# A nanobody against a Cx9C protein, swap by swap

The nanobody covered a largely helical surface of mitochondrial Cx9C motif-containing protein 4 from Agaricomycetes, where nonpolar patches lay among polar and charged side chains.

Target: MPKVRSIPQKSPPPQPTHSLLSQNPEACQTEACDLQSCLGKNTYTPEKCEHHLKRLYLCCQKMHKEGGDKAQSTACPQSNVVTRWLKDHP

Starting nanobody: QVQLQESGGGLVQAGDSLRLSCTTSGSTSNILTMGWFRQAPGEEREFGASIFGTGFTNYADSVKGRFTISRDNAKNTVYLQMNSLKAEDTAVYYCAALSIRSKRFSLRWSYWGQGTQVTVSS

Numbering runs sequentially along each chain, without an antibody scheme. At the start, the binder's CDR2 lay over target Q36 and L39, its framework met T43 and Y44, and its CDR3 reached from P46 across L53 to W85.

All structures and outcomes here were computed, and none was measured. Each variant was built on and compared with the best design so far, called the working design.

## 1. F52L and G55R

As far as predicted binding went, this CDR2 pair was beneficial, and it became the working design. Binder F52 had touched target Q36 and L39; the smaller leucine met L35, Q36 and A75. Arginine grazed target L20, N24 and Q29, where glycine had made no steady contact. The pose shifted, and binder S50 replaced T54 in hydrogen bonding to target Q36. Neither swap could be credited alone.

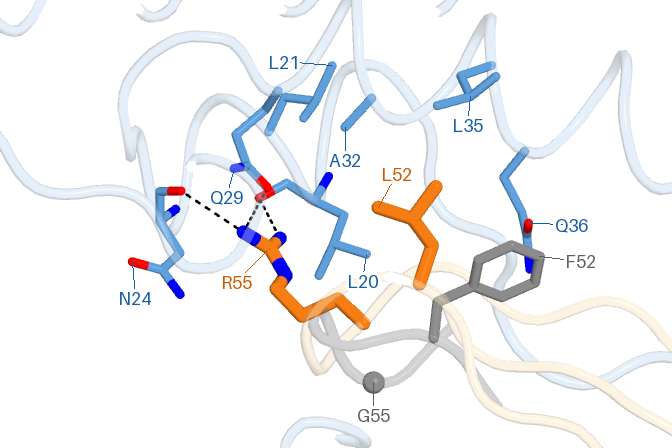
F52L and G55R near target N24, Q29, L35 and Q36, with old side chains gray, new ones orange and target residues blue. The close-ups each come from a single predicted structure, whose polar contacts are dashed; the text goes by what most predictions agree on, which may be fewer bonds.

## 2. L107F

The CDR3 swap L107F compromised predicted affinity and was dropped. Leucine had nestled against target P46, C49, E50 and L53. Phenylalanine exchanged C49 and E50 for E47, while binder F47 lost its packing against target Y44. The ring probably fitted this patch poorly.

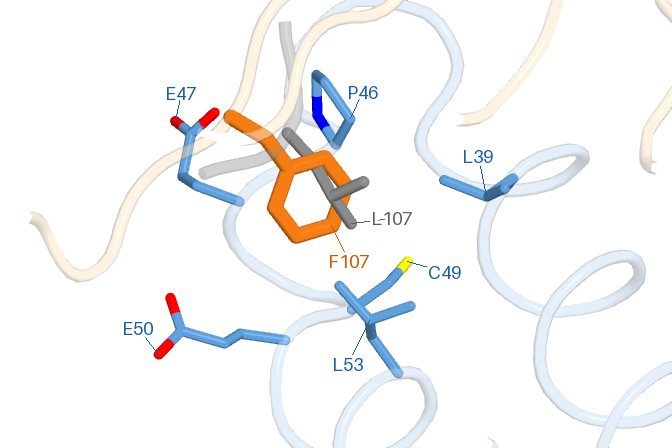
L107F beside target P46, E47, C49, E50 and L53.

## 3. L52I

L52I in CDR2 left the nanobody a much weaker binder in the model and was discarded. Isoleucine kept target L35 and Q36 but lost A75. Branching closer to the backbone may have spoiled the fit, although that small contact change hardly explained so large a drop.

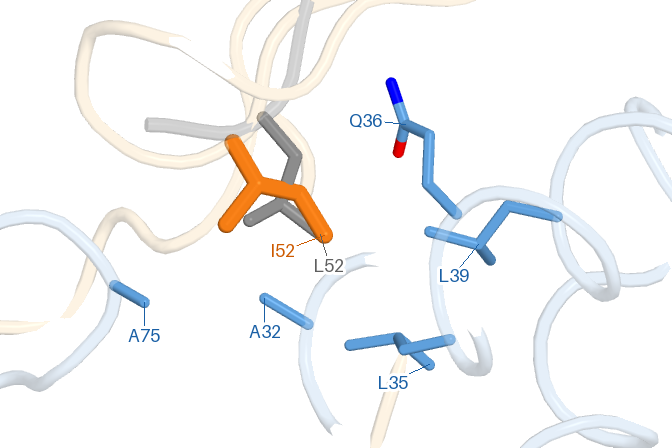
L52I among target L35, Q36 and A75.

## 4. L52S and L107A

For predicted binding, this CDR2 and CDR3 pair was severely detrimental, and it was rejected. The model could not place the binder reliably, so no new contacts could be read. Shortening both leucines presumably removed too much nonpolar packing around target L35 and P46.

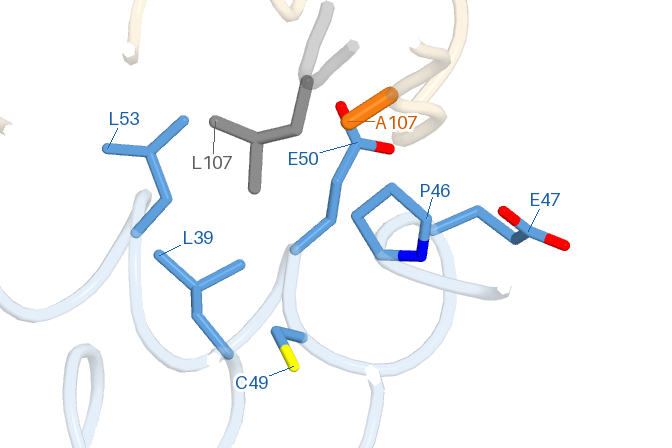
L107A near target P46, C49 and L53.

## 5. N58V and L98F

These swaps reduced predicted affinity and were not kept. In CDR2, valine still touched target Q36 but could not form asparagine's hydrogen bond to its backbone. In CDR3, phenylalanine retained leucine's partners, target L39 and P46. The pose moved, and framework F47 of the binder left target T43 and Y44 for G40. Either swap could have been responsible.

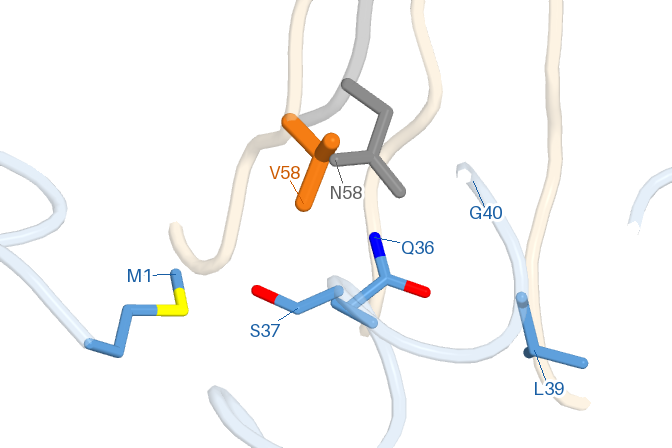
N58V beside target Q36, L39 and G40.

## 6. L107I

L107I left the nanobody an equally good binder by prediction, and leucine stayed. Isoleucine held target P46, E50 and L53, losing only C49. This CDR3 site apparently accepted an aliphatic chain of either shape more readily than a ring.

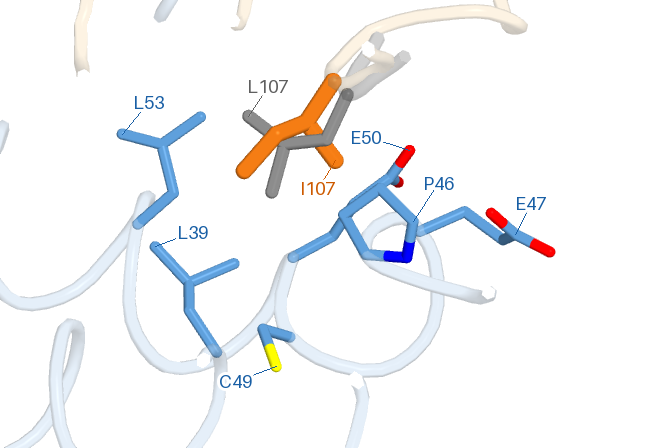
L107I against target P46, E50 and L53.

## 7. S29N and L52I

Where modelled binding was concerned, this pair was strongly detrimental, and it was set aside. In CDR1, asparagine lost serine's faint contact with target P77 and V81. Isoleucine in CDR2 traded target A75 for L39, and binder S50 and F56 lost hydrogen bonds to target Q36, though binder T57 gained one. Given variant 3, L52I could have accounted for the drop.

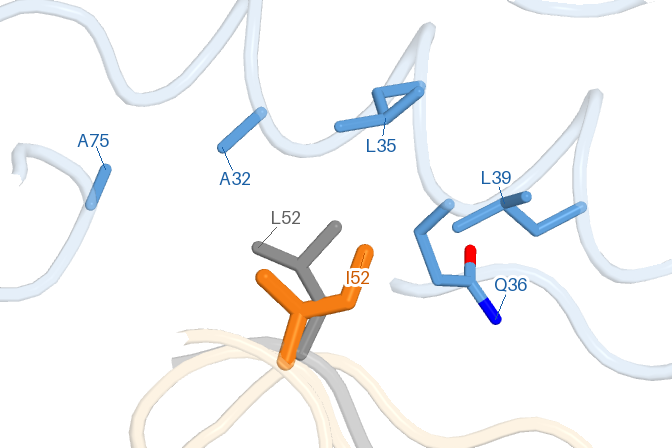
L52I near target L35, Q36, L39 and A75.

## 8. S29F and R108W

These swaps compromised computed affinity and were dropped. Phenylalanine in CDR1 rested on target V81 and R84, a firmer contact than serine's. Tryptophan in CDR3 merely brushed target P46 and E47, much as arginine had brushed P46. Binder L52 lost target Q36, so the added bulk may have disturbed packing elsewhere.

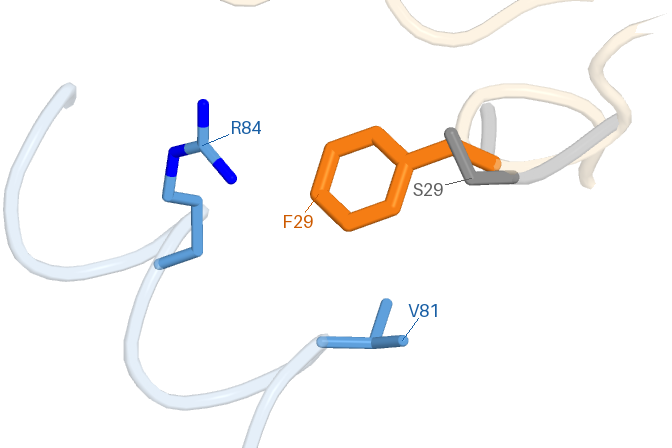
S29F near target V81 and R84, with the old binder overlaid on the new pose.

## 9. I100V

I100V made the nanobody a stronger predicted binder and was carried forward. In the working design, this CDR3 isoleucine had touched target L53 and Y57; valine kept both and added W85. Removing one carbon may have let the loop settle closer to the tryptophan.

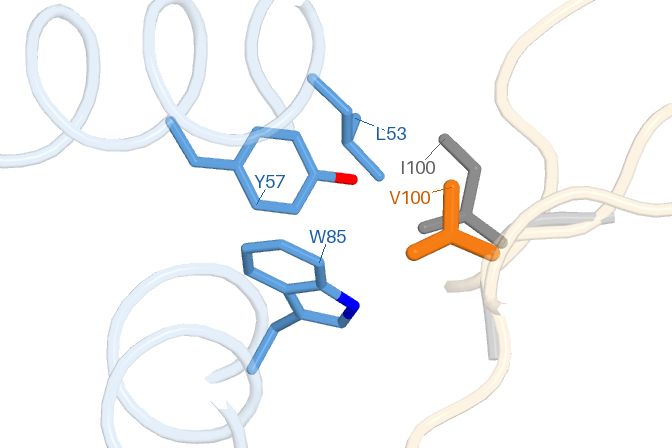
I100V among target L53, Y57 and W85.

## 10. G53P and S102T

For modelled binding, this pair was detrimental, and it was rejected. In CDR2, glycine had grazed target T74 and A75, but proline grazed only T74, and neighboring binder L52 lost target L35 and A75. Threonine in CDR3, like serine, barely reached the surface around target D88. Proline's rigid backbone was a plausible cause, but was not tested alone.

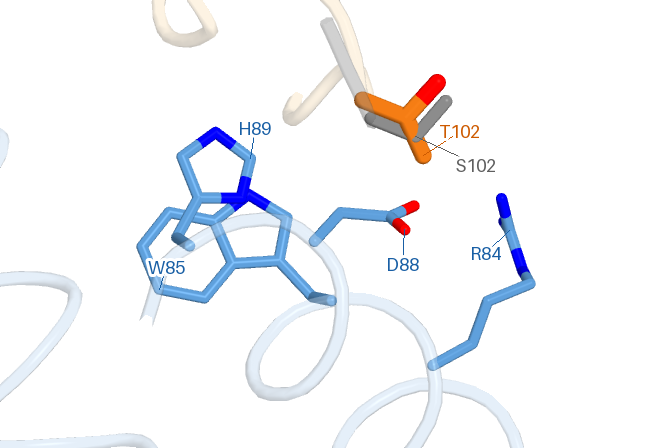
S102T near target R84, W85, D88 and H89.

## 11. F56Y and S102L

This pair boosted predicted affinity and joined the working design. Tyrosine in CDR2 kept phenylalanine's contacts with target Q29, A32, C33 and Q36, added L21 and E26, and hydrogen bonded to E26, as its hydroxyl allowed. Binder R55 also engaged target E26 and the N24 backbone. In CDR3, leucine packed against target R84 and W85, where serine had made only glancing contacts. Either swap may have helped.

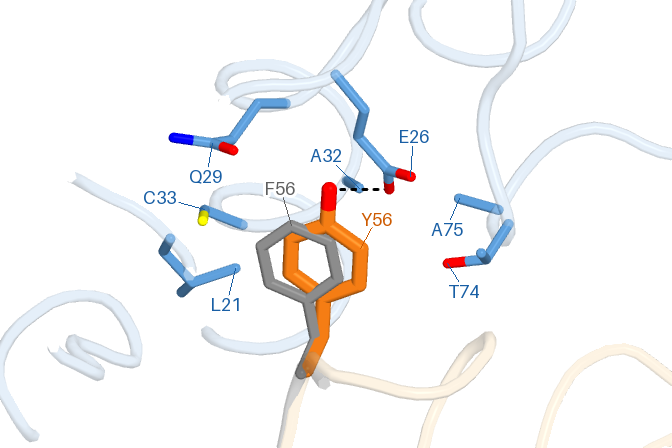
F56Y near target L21, E26, Q29, A32 and C33, with the old binder overlaid on the new pose.

## 12. S29L and L32I

These CDR1 swaps left predicted binding about as strong and were not adopted. Leucine at 29 skimmed target Q78 and V81, little more than serine had. Isoleucine at 32 exchanged packing on target L35 for light touches on L35, L53, L56 and Y57.

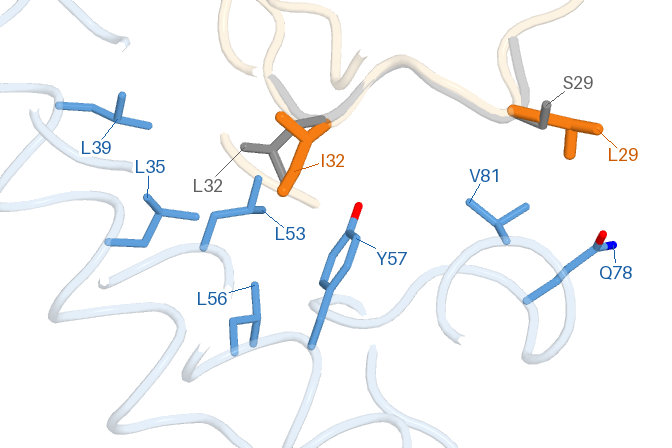
L32I and S29L near target L35, L53, Q78 and V81.

## 13. L102F and L107R

As far as computed binding went, this CDR3 pair was detrimental, and it was discarded. Phenylalanine left target R84 and W85 and only grazed H89. Arginine abandoned target P46, C49 and L53 for E47. The pose shifted, and binder T54 lost target T74. A charged side chain probably suited the nonpolar patch poorly, though the swaps were not separated.

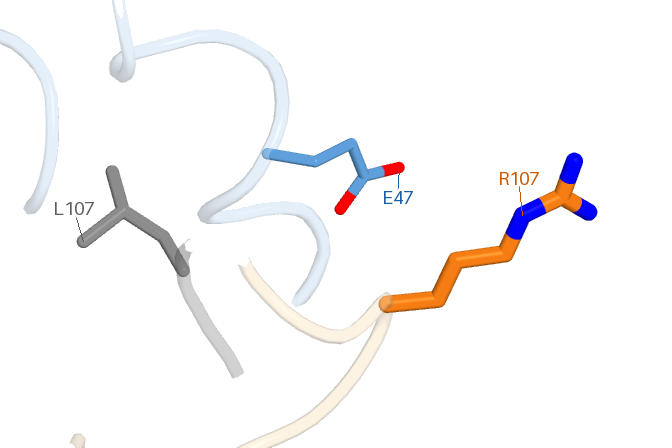
L107R beside target E47, with the old binder overlaid on the new pose.

## 14. R101S and L102T

These CDR3 swaps spared predicted affinity but were not carried forward. Serine preserved arginine's hydrogen bond to target W85, which used the binder's backbone and so needed no particular side chain. Threonine touched target D88 in place of R84 and W85.

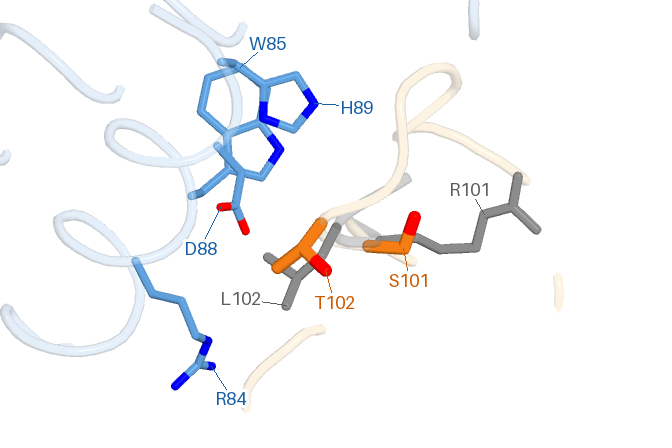
L102T and R101S near target R84, W85 and D88.

## 15. L102T

L102T alone gave an equally good binder in the model, and leucine remained. Threonine only brushed target R84, D88 and H89, while binder K103 and S106 lost backbone hydrogen bonds to target H89 and E50, respectively. Leucine's packing seemed dispensable, hinting that F56Y had mattered more in variant 11.

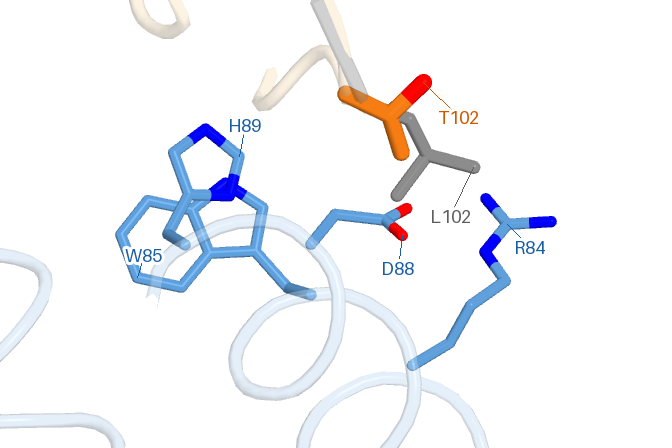
L102T beside target R84, D88 and H89.

## 16. L32I and L102Y

For predicted binding, this pair was neutral, and the working design stood. Isoleucine in CDR1 again loosened the contact with target L35, while tyrosine in CDR3 matched leucine's packing on target R84 and W85. Position 102 apparently had room for a ring.

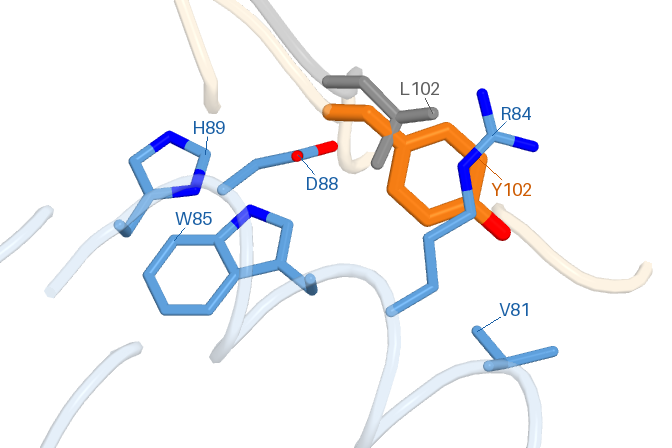
L102Y against target R84 and W85.

## 17. S50M and S106I

These swaps sharply compromised predicted affinity and were rejected. Binder S50 in CDR2 had hydrogen bonded to target Q36, and binder S106 in CDR3 to target E50, W85 and H89. Methionine and isoleucine touched those same partners but made none of the bonds. Binder L52 also lost target Q36, and binder T54 lost target T74. Nonpolar bulk probably could not replace the hydroxyls, though each swap's share was unknown.

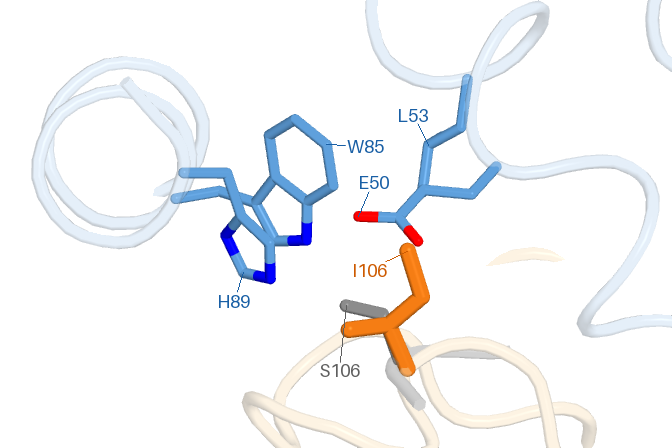
S106I among target E50, W85 and H89.

## 18. L32I

L32I alone left predicted binding essentially unchanged and was not kept. As before, the CDR1 isoleucine replaced packing on target L35 with light contacts to L35, L53, L56 and Y57, apparently an even trade.

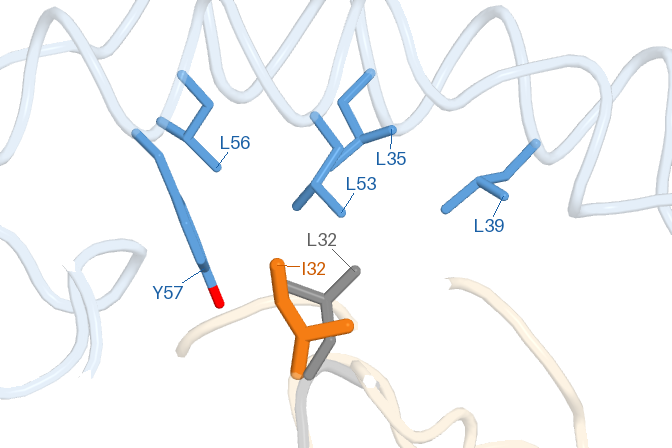
L32I near target L35, L53, L56 and Y57.

## What the target wants from a binder

The best design was variant 11, carrying F52L, G55R, F56Y, I100V and S102L. It was predicted to bind far better than the start, with a confidently modelled interface.

Final nanobody: QVQLQESGGGLVQAGDSLRLSCTTSGSTSNILTMGWFRQAPGEEREFGASILGTRYTNYADSVKGRFTISRDNAKNTVYLQMNSLKAEDTAVYYCAALSVRLKRFSLRWSYWGQGTQVTVSS

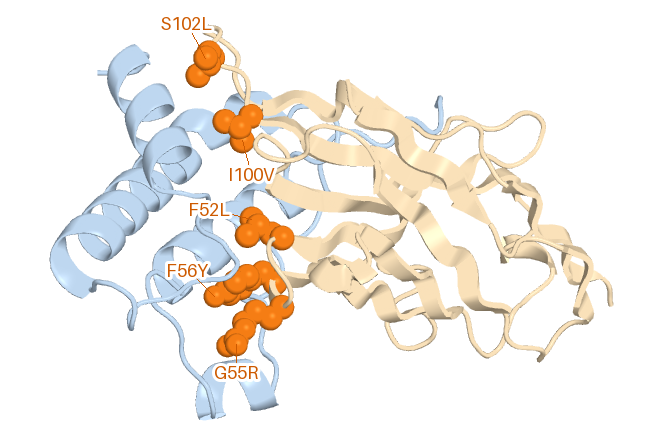
The final complex, with target pale blue, binder pale orange and side chains changed from the start as orange spheres.

The predictions favored closely fitted aliphatic side chains on the binder: leucine at 52 against target L35, Q36 and A75, valine at 100 against target L53, Y57 and W85, and leucine or isoleucine at 107 against target P46 and L53.

On evidence from paired swaps, they also favored polar partners: binder S50 and N58 for target Q36, binder S106 for target E50, W85 and H89, and binder R55 and Y56 for target E26, with the arginine forming a salt bridge. Binder F37, F47 and W109, never varied, covered target T43, Y44 and P46. Binder positions 32, 101 and 102 tolerated some change.

The clearest swaps to avoid were L52I and L107F. Pairs that shrank leucines 52 and 107, put proline at 53 or arginine at 107, or made serines 50 and 106 nonpolar were also predicted to weaken binding.